# Fitting a minibinder to ribosomal protein bS6

Let's begin with the surface that the binder covered: the edge and face of a β-sheet, where hydrophobic side chains lay among charged ones, with a lysine-rich tail nearby. It belonged to our target, the small ribosomal subunit protein bS6 from Nitrospirota.

Here was the target: MNIMSTYEAIFIINANLPDDETAGVIKKMQDVVAKQGGEIVTFEDWGKKKLAYEVQKQKRGHYVYFRMKGGAAMVSELERQFKLTDTVIRYLIVKLVKELRVRPPAKEKKSGPKKDAPRAASAGPAAASSGA

And here was the starting minibinder, 67 residues long: QNPYGPEYEVTVYAPPEYQRQMNKPVVQRGLRRILREAPYYGEDAGRYIAQMLFELLEEVLAEEAAQ

Co-folded model of the target and the binder:
Amino acid sequence: MNIMSTYEAIFIINANLPDDETAGVIKKMQDVVAKQGGEIVTFEDWGKKKLAYEVQKQKRGHYVYFRMKGGAAMVSELERQFKLTDTVIRYLIVKLVKELRVRPPAKEKKSGPKKDAPRAASAGPAAASSGA
Amino acid sequence: QNPYGPEYEVTVYAPPEYQRQMNKPVVQRGLRRILREAPYYGEDAGRYIAQMLFELLEEVLAEEAAQ
């Protein structure tokens, strides 16, 4: 149906592309999300990172992260576009669903929920830019 | 063993080679660990899950490629 959910996407772009072509790939994927009625809530450019193994004769890739809201049609079309776009080497989309609990957890495992998360890229944390 | 269970659940959309890796015990154990730690990251939980799962899947694929 047209239920809106939050998704986290990571995709890897060919690291050998000029910066303007890389931006074009990112723009294309943002446009796909928008055309399907979705929204990019957070965009992070994680930069060029070493791949765990060579993919298509490349040792590095340009990692990009989207947090997005949308429906199933958005995800299906985005996957389709990732597969059709030769400059996209890898992708993963994760749908975040509500928490699962057997019983209420003791949230005292840490002093607060705002611990710094590990970052894979030097894009830096956006200060409350998640679209509150 | 885990009296509180994972705080998050996810659905994964990925090409078939990643989906097949999702069934491997090493991936299932890693994902369970990632989901268990995710609430610790607060509003960054989703990013943490996606980043760690992606890295885990790439490592498993690298092992297959090295065979």

The binder's strand paired with the edge of the sheet, from target Ile93 to Val97, while its third helix lay across the face. Every structure and outcome here was predicted by computer, and none was measured. At each step, a script made one mutation in the best design so far.

## Step 1: p.Pro15Lys

Binder Pro15, in the loop after the strand, rested against target Tyr91. With lysine there, predicted affinity sank below that of the starting design. The lysine kept the Tyr91 contact and hydrogen-bonded to the backbone of target Ile89, and the binder shifted. A positive charge may have been unwelcome so near target Arg90.

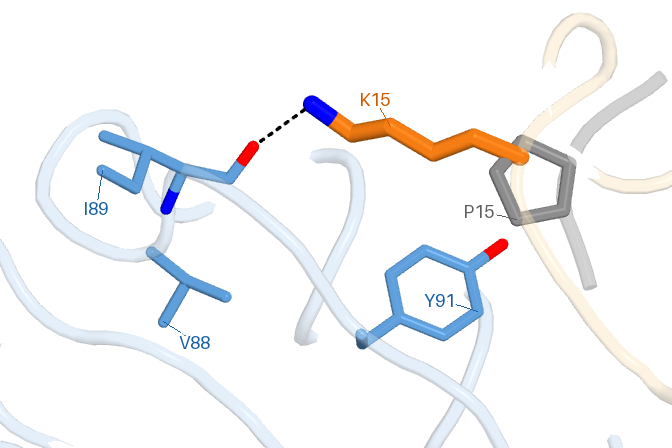
The p.Pro15Lys site, with the old side chain in gray, the new one in orange, and target Val88, Ile89 and Tyr91 in blue. Throughout, dashed lines are the polar contacts of just the one model drawn; the discussion ignores those that don't recur across predictions.

## Step 2: p.Gly46Met

Gly46, in the binder's third helix, only grazed target Glu8 and Leu96. Methionine here made for a far worse binder in the prediction. It pressed against both residues, and the binder moved, bringing its Tyr41 and Tyr48 onto target Pro113. Glycine has no side chain, and it probably let the helix sit close to the sheet.

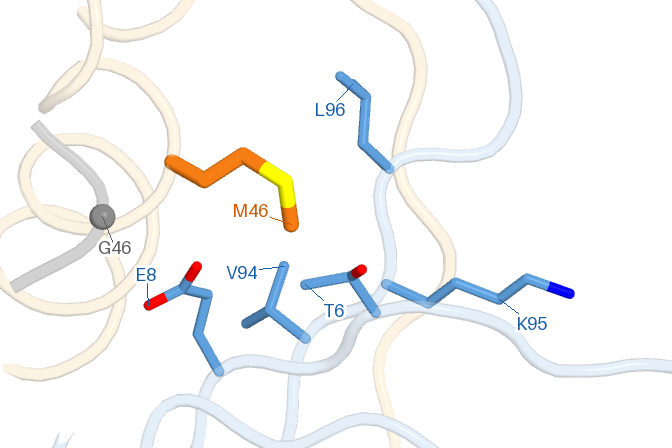
The p.Gly46Met site with target Thr6, Glu8, Val94, Lys95 and Leu96.

## Step 3: p.Pro15Leu

Binder Pro15, the neighbor of target Tyr91, now became leucine. Taken on its own, this appeared to disfavor modelled binding. Leucine still touched Tyr91, while the backbone of binder Ala14 lost its hydrogen bond to target Glu79. The larger hydrophobic side chain may have disturbed the loop without offering anything in return.

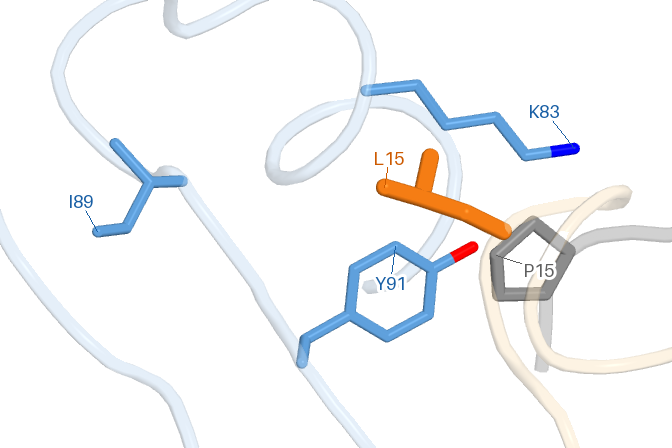
The p.Pro15Leu site with target Lys83, Ile89 and Tyr91.

## Step 4: p.Glu37Pro

Glu37, in the binder's second helix, had no lasting contact with the target. Introducing proline left the computed affinity essentially unchanged, so glutamate stayed. Proline found no partner either. It often strains a helix, but no such cost showed here.

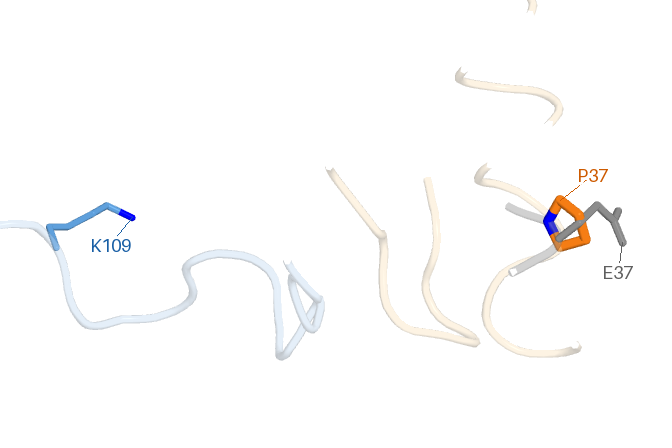
The p.Glu37Pro site with target Lys109.

## Step 5: p.Tyr4Arg

Tyr4, in the binder's opening loop, leaned on target Pro105. The arginine variant's predicted affinity stayed about level with the best design so far, and it was set aside. Arginine made no stable contact, which suggested that the ring's contact had been worth little.

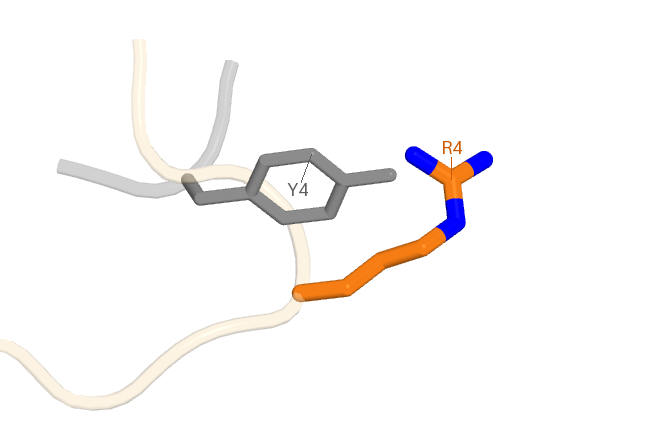
The p.Tyr4Arg site, with the old binder laid onto the new pose and no target residue close enough to draw.

## Step 6: p.Tyr18Phe

Tyr18, in the binder's first helix, lay against target Arg90 and Leu92 and hydrogen-bonded to that arginine. Phenylalanine, the same ring without the hydroxyl, made for a better predicted binder, and this became the best design so far.

The ring still touched both residues, but the polar partners around it changed. Binder Glu17 formed a salt bridge with Arg90, while binder Glu58 left that arginine to lie against target Tyr63 and hydrogen-bond to it. So giving up a hydrogen bond may have allowed a more favorable arrangement nearby.

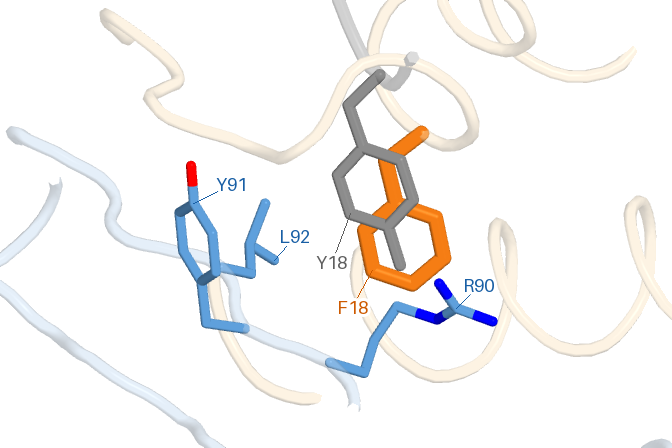
The p.Tyr18Phe site with target Arg90, Tyr91 and Leu92.

## Step 7: p.Ala50Met

In the design now carrying Phe18, binder Ala50 sat in the third helix against target Glu8 and Val94. By itself, methionine appeared to disfavor predicted binding strongly. It reached target Ala9, Ile10, Tyr65 and Leu92 as well, but the binder shifted and its Glu58 no longer rested on target Tyr63. As at position 46, the added contacts probably reflected crowding between helix and sheet.

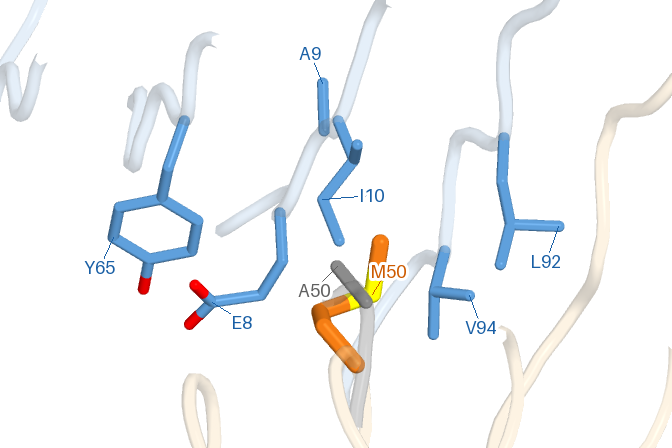
The p.Ala50Met site with target Glu8, Ala9, Ile10, Tyr65, Leu92 and Val94.

## Step 8: p.Arg47His

Binder Arg47, on the same helix, formed a salt bridge with target Glu44 and lay against target Tyr65. Introducing histidine decreased the expected affinity. Its ring touched target Trp46 and Tyr65, but the salt bridge was gone. Shorter and mostly uncharged, histidine was probably a poor partner for the glutamate.

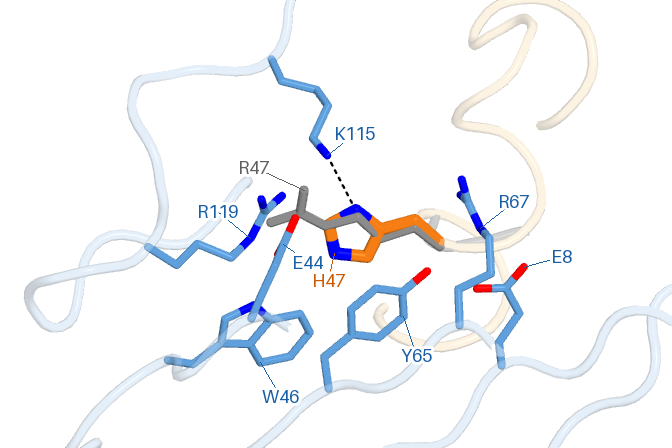
The p.Arg47His site, with the old binder laid onto the new pose, among target residues including Glu44, Trp46 and Tyr65.

## Step 9: p.Leu53Phe

Further along that helix, binder Leu53 touched target Leu92. With phenylalanine, modelled affinity remained roughly level, and leucine was retained. The ring kept the contact, and binder Leu57 joined it on Leu92. This spot seemed to accept extra bulk without rewarding it.

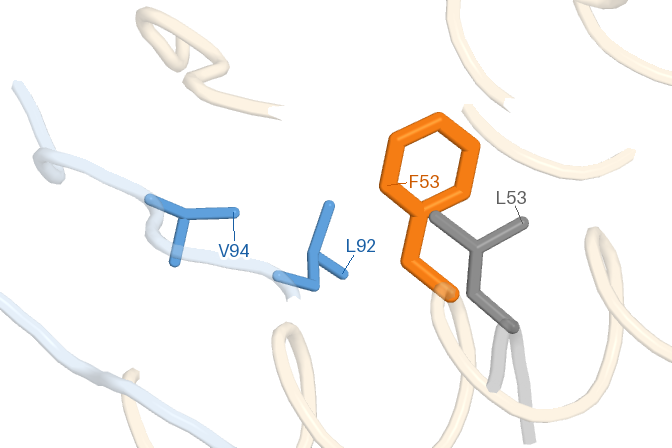
The p.Leu53Phe site with target Leu92 and Val94.

## Step 10: p.Tyr8Phe

On the binder's strand, Tyr8 rested on target Leu96 and Lys98. Phenylalanine made for a binder predicted to be much the same, and it was not adopted. Both contacts survived, so the ring, more than its hydroxyl, appeared to provide them.

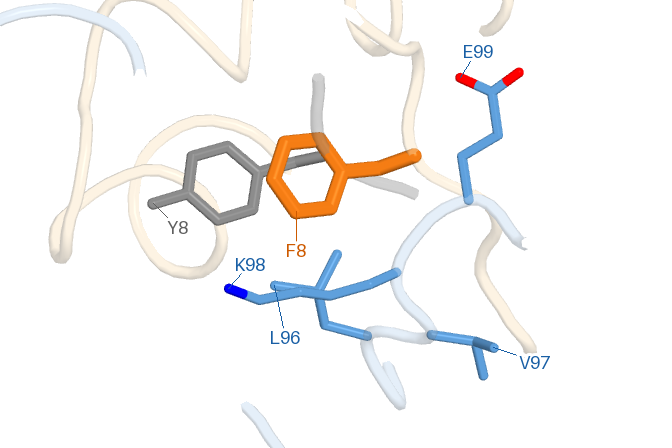
The p.Tyr8Phe site with target Leu96, Val97, Lys98 and Glu99.

## Step 11: p.Asp44Ser

Asp44, at the start of the binder's third helix, formed a salt bridge with target Arg67. Taken alone, serine appeared neutral for computed binding, so aspartate stayed. The bridge disappeared, the binder moved, and its Arg47 settled against target Glu44. Either the bridge contributed little or the rearrangement made up for it.

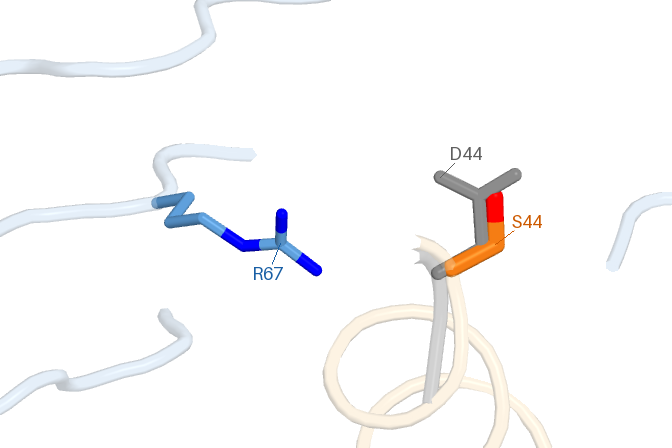
The p.Asp44Ser site with target Arg67, the old binder laid onto the new pose.

## Step 12: p.Gly5Glu

Gly5, in the binder's opening loop, had no regular partner on the target. Putting glutamate there left predicted affinity about where it was, and glycine remained. The glutamate touched target Arg103 without forming a salt bridge, a contact perhaps too peripheral to matter.

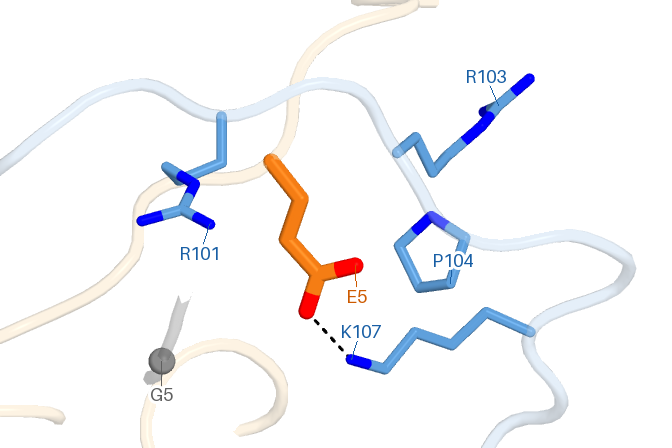
The p.Gly5Glu site with target Arg101, Arg103, Pro104 and Lys107, the old binder laid onto the new pose.

## Step 13: p.Ile49Tyr

Ile49, in the binder's third helix, sat against target Leu96. The tyrosine variant's computed affinity fell below that of the best design so far. Tyrosine reached target Val94 as well as Leu96, while binder Val10 lost its hold on Val94. The larger ring may have displaced packing that the strand already supplied.

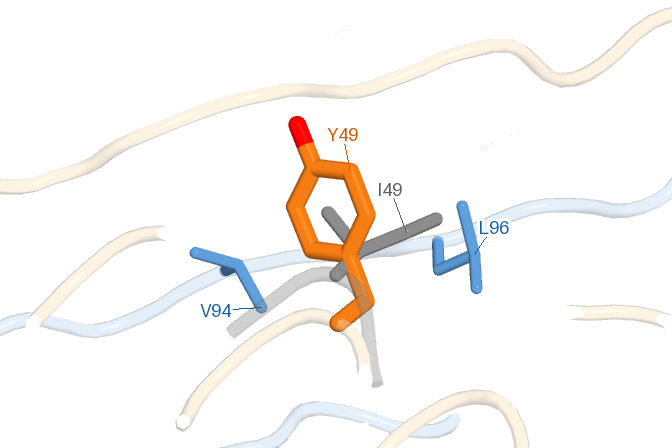
The p.Ile49Tyr site with target Val94 and Leu96.

## Step 14: p.Pro15Asp

Binder Pro15, still in its loop against target Tyr91, was changed to aspartate. This made for a better binder in the model, and it joined Phe18 in the best design so far.

Asp15 lay against target Arg90 and Tyr91, formed a salt bridge with the arginine, and hydrogen-bonded to the Tyr91 backbone through both its side chain and its own backbone. Proline lacks the amide hydrogen needed to donate such a backbone bond. Lysine and leucine have it, yet both had fared worse, so the short, acidic side chain probably made the difference.

The binder also shifted. Its Glu17 gave up target Arg90, its Ala14 traded the bond to target Glu79 for contact with target Leu92, and its Glu37 and Tyr40 formed polar links to target Lys110.

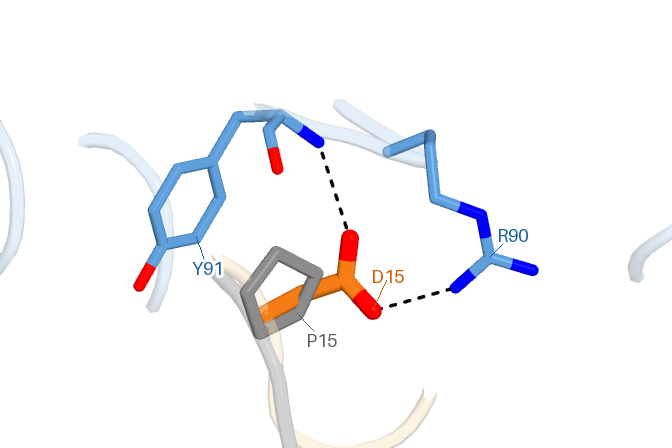
The p.Pro15Asp site with target Arg90 and Tyr91, the old binder laid onto the new pose.

## Step 15: p.Gly42Ala

Gly42, in the loop before the binder's third helix, just brushed target Lys109. On its own, alanine appeared neutral for predicted binding, and it was not kept. It made no lasting contact, and binder Glu37 and Tyr40 let go of target Lys110, suggesting that those links to the tail added little.

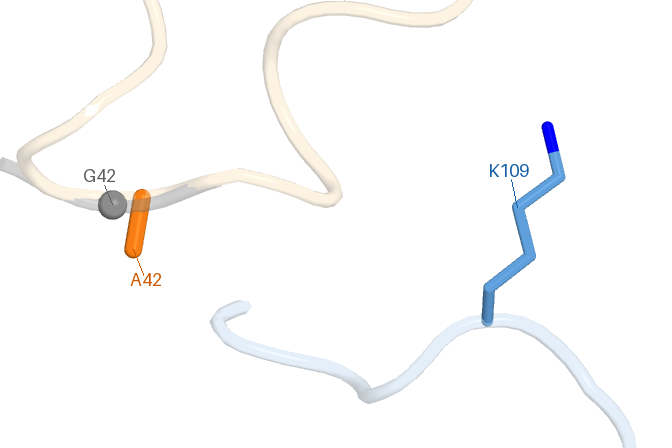
The p.Gly42Ala site with target Lys109.

## Step 16: p.Tyr41His

Tyr41, in the binder's second helix, lay along the target's tail from Lys110 to Pro113. Introducing histidine left modelled affinity about the same, so tyrosine stayed. Histidine had no steady partner, the binder shifted, and the links to Lys110 vanished again. A tail like this is probably flexible, and pinning it down may cost as much as it gains.

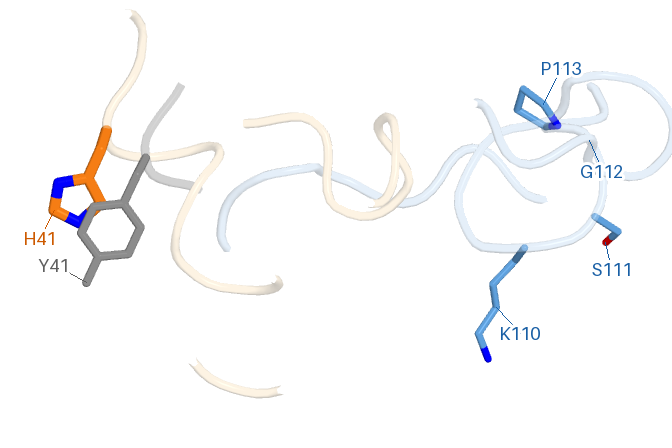
The p.Tyr41His site with target Lys110, Ser111, Gly112 and Pro113.

## Step 17: p.Tyr40Trp

Next door, binder Tyr40 touched target Lys107 and Lys110 and shared a backbone hydrogen bond with the latter. The tryptophan variant's expected affinity stayed close to that of the best design so far, which was retained. Tryptophan only skimmed Lys110, and binder Glu37 and Tyr41 also lost tail contacts. Once more, these seemed dispensable.

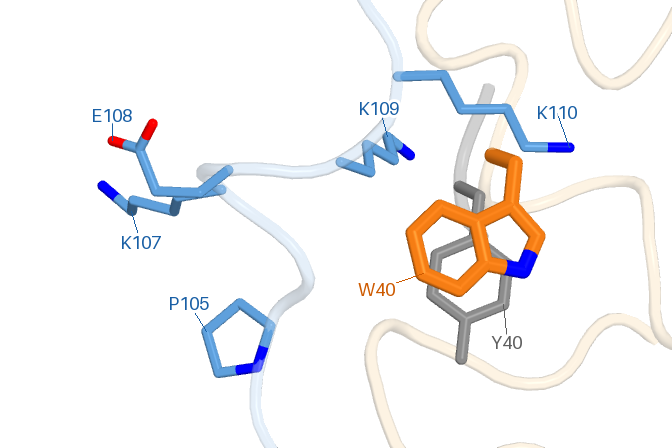
The p.Tyr40Trp site with target Pro105, Lys107, Glu108, Lys109 and Lys110.

## The design with p.Tyr18Phe and p.Pro15Asp

The best design overall carried these two mutations. It was predicted to bind far better than the starting design, and its interface was modelled with confidence.

Here was its sequence: QNPYGPEYEVTVYADPEFQRQMNKPVVQRGLRRILREAPYYGEDAGRYIAQMLFELLEEVLAEEAAQ

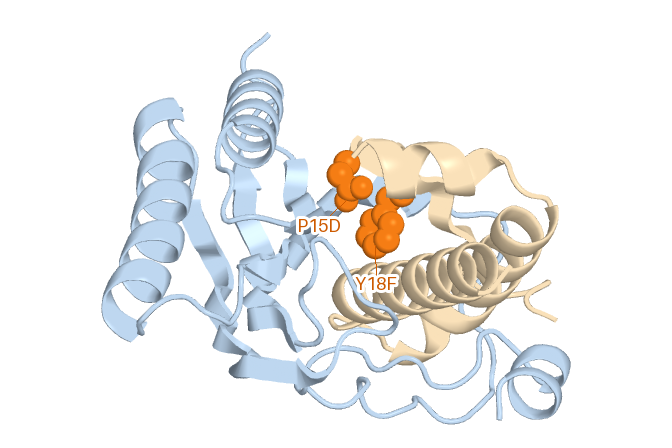
The whole final complex, with the target in pale blue, the binder in pale orange, and the side chains from p.Pro15Asp and p.Tyr18Phe as orange spheres.

So what did this target want from a binder? The favored design paired its strand with the target's backbone through binder Glu7, Glu9, Thr11 and Tyr13. It set binder Phe54 over target Ile10, Ile12, Tyr63 and Leu92, and binder Leu61 and Ala62 against target Tyr53. None of these positions was mutated, so their importance was inferred from the structure alone.

Both gains came beside target Arg90. There the predictions favored a short, acidic side chain at binder position 15, over proline, lysine or leucine, and an aromatic ring without a hydroxyl at 18. Along the binder's third helix, they favored very small residues at 46 and 50, isoleucine over tyrosine at 49, and arginine at 47 to meet target Glu44. They were indifferent to the swaps tried at binder positions 8, 44 and 53, and to those facing the target's tail.

Above all, the predictions argued against bulk where the helix lay close to the sheet: methionine at binder position 46 or 50 touched more of the target, yet gave the largest losses in predicted binding.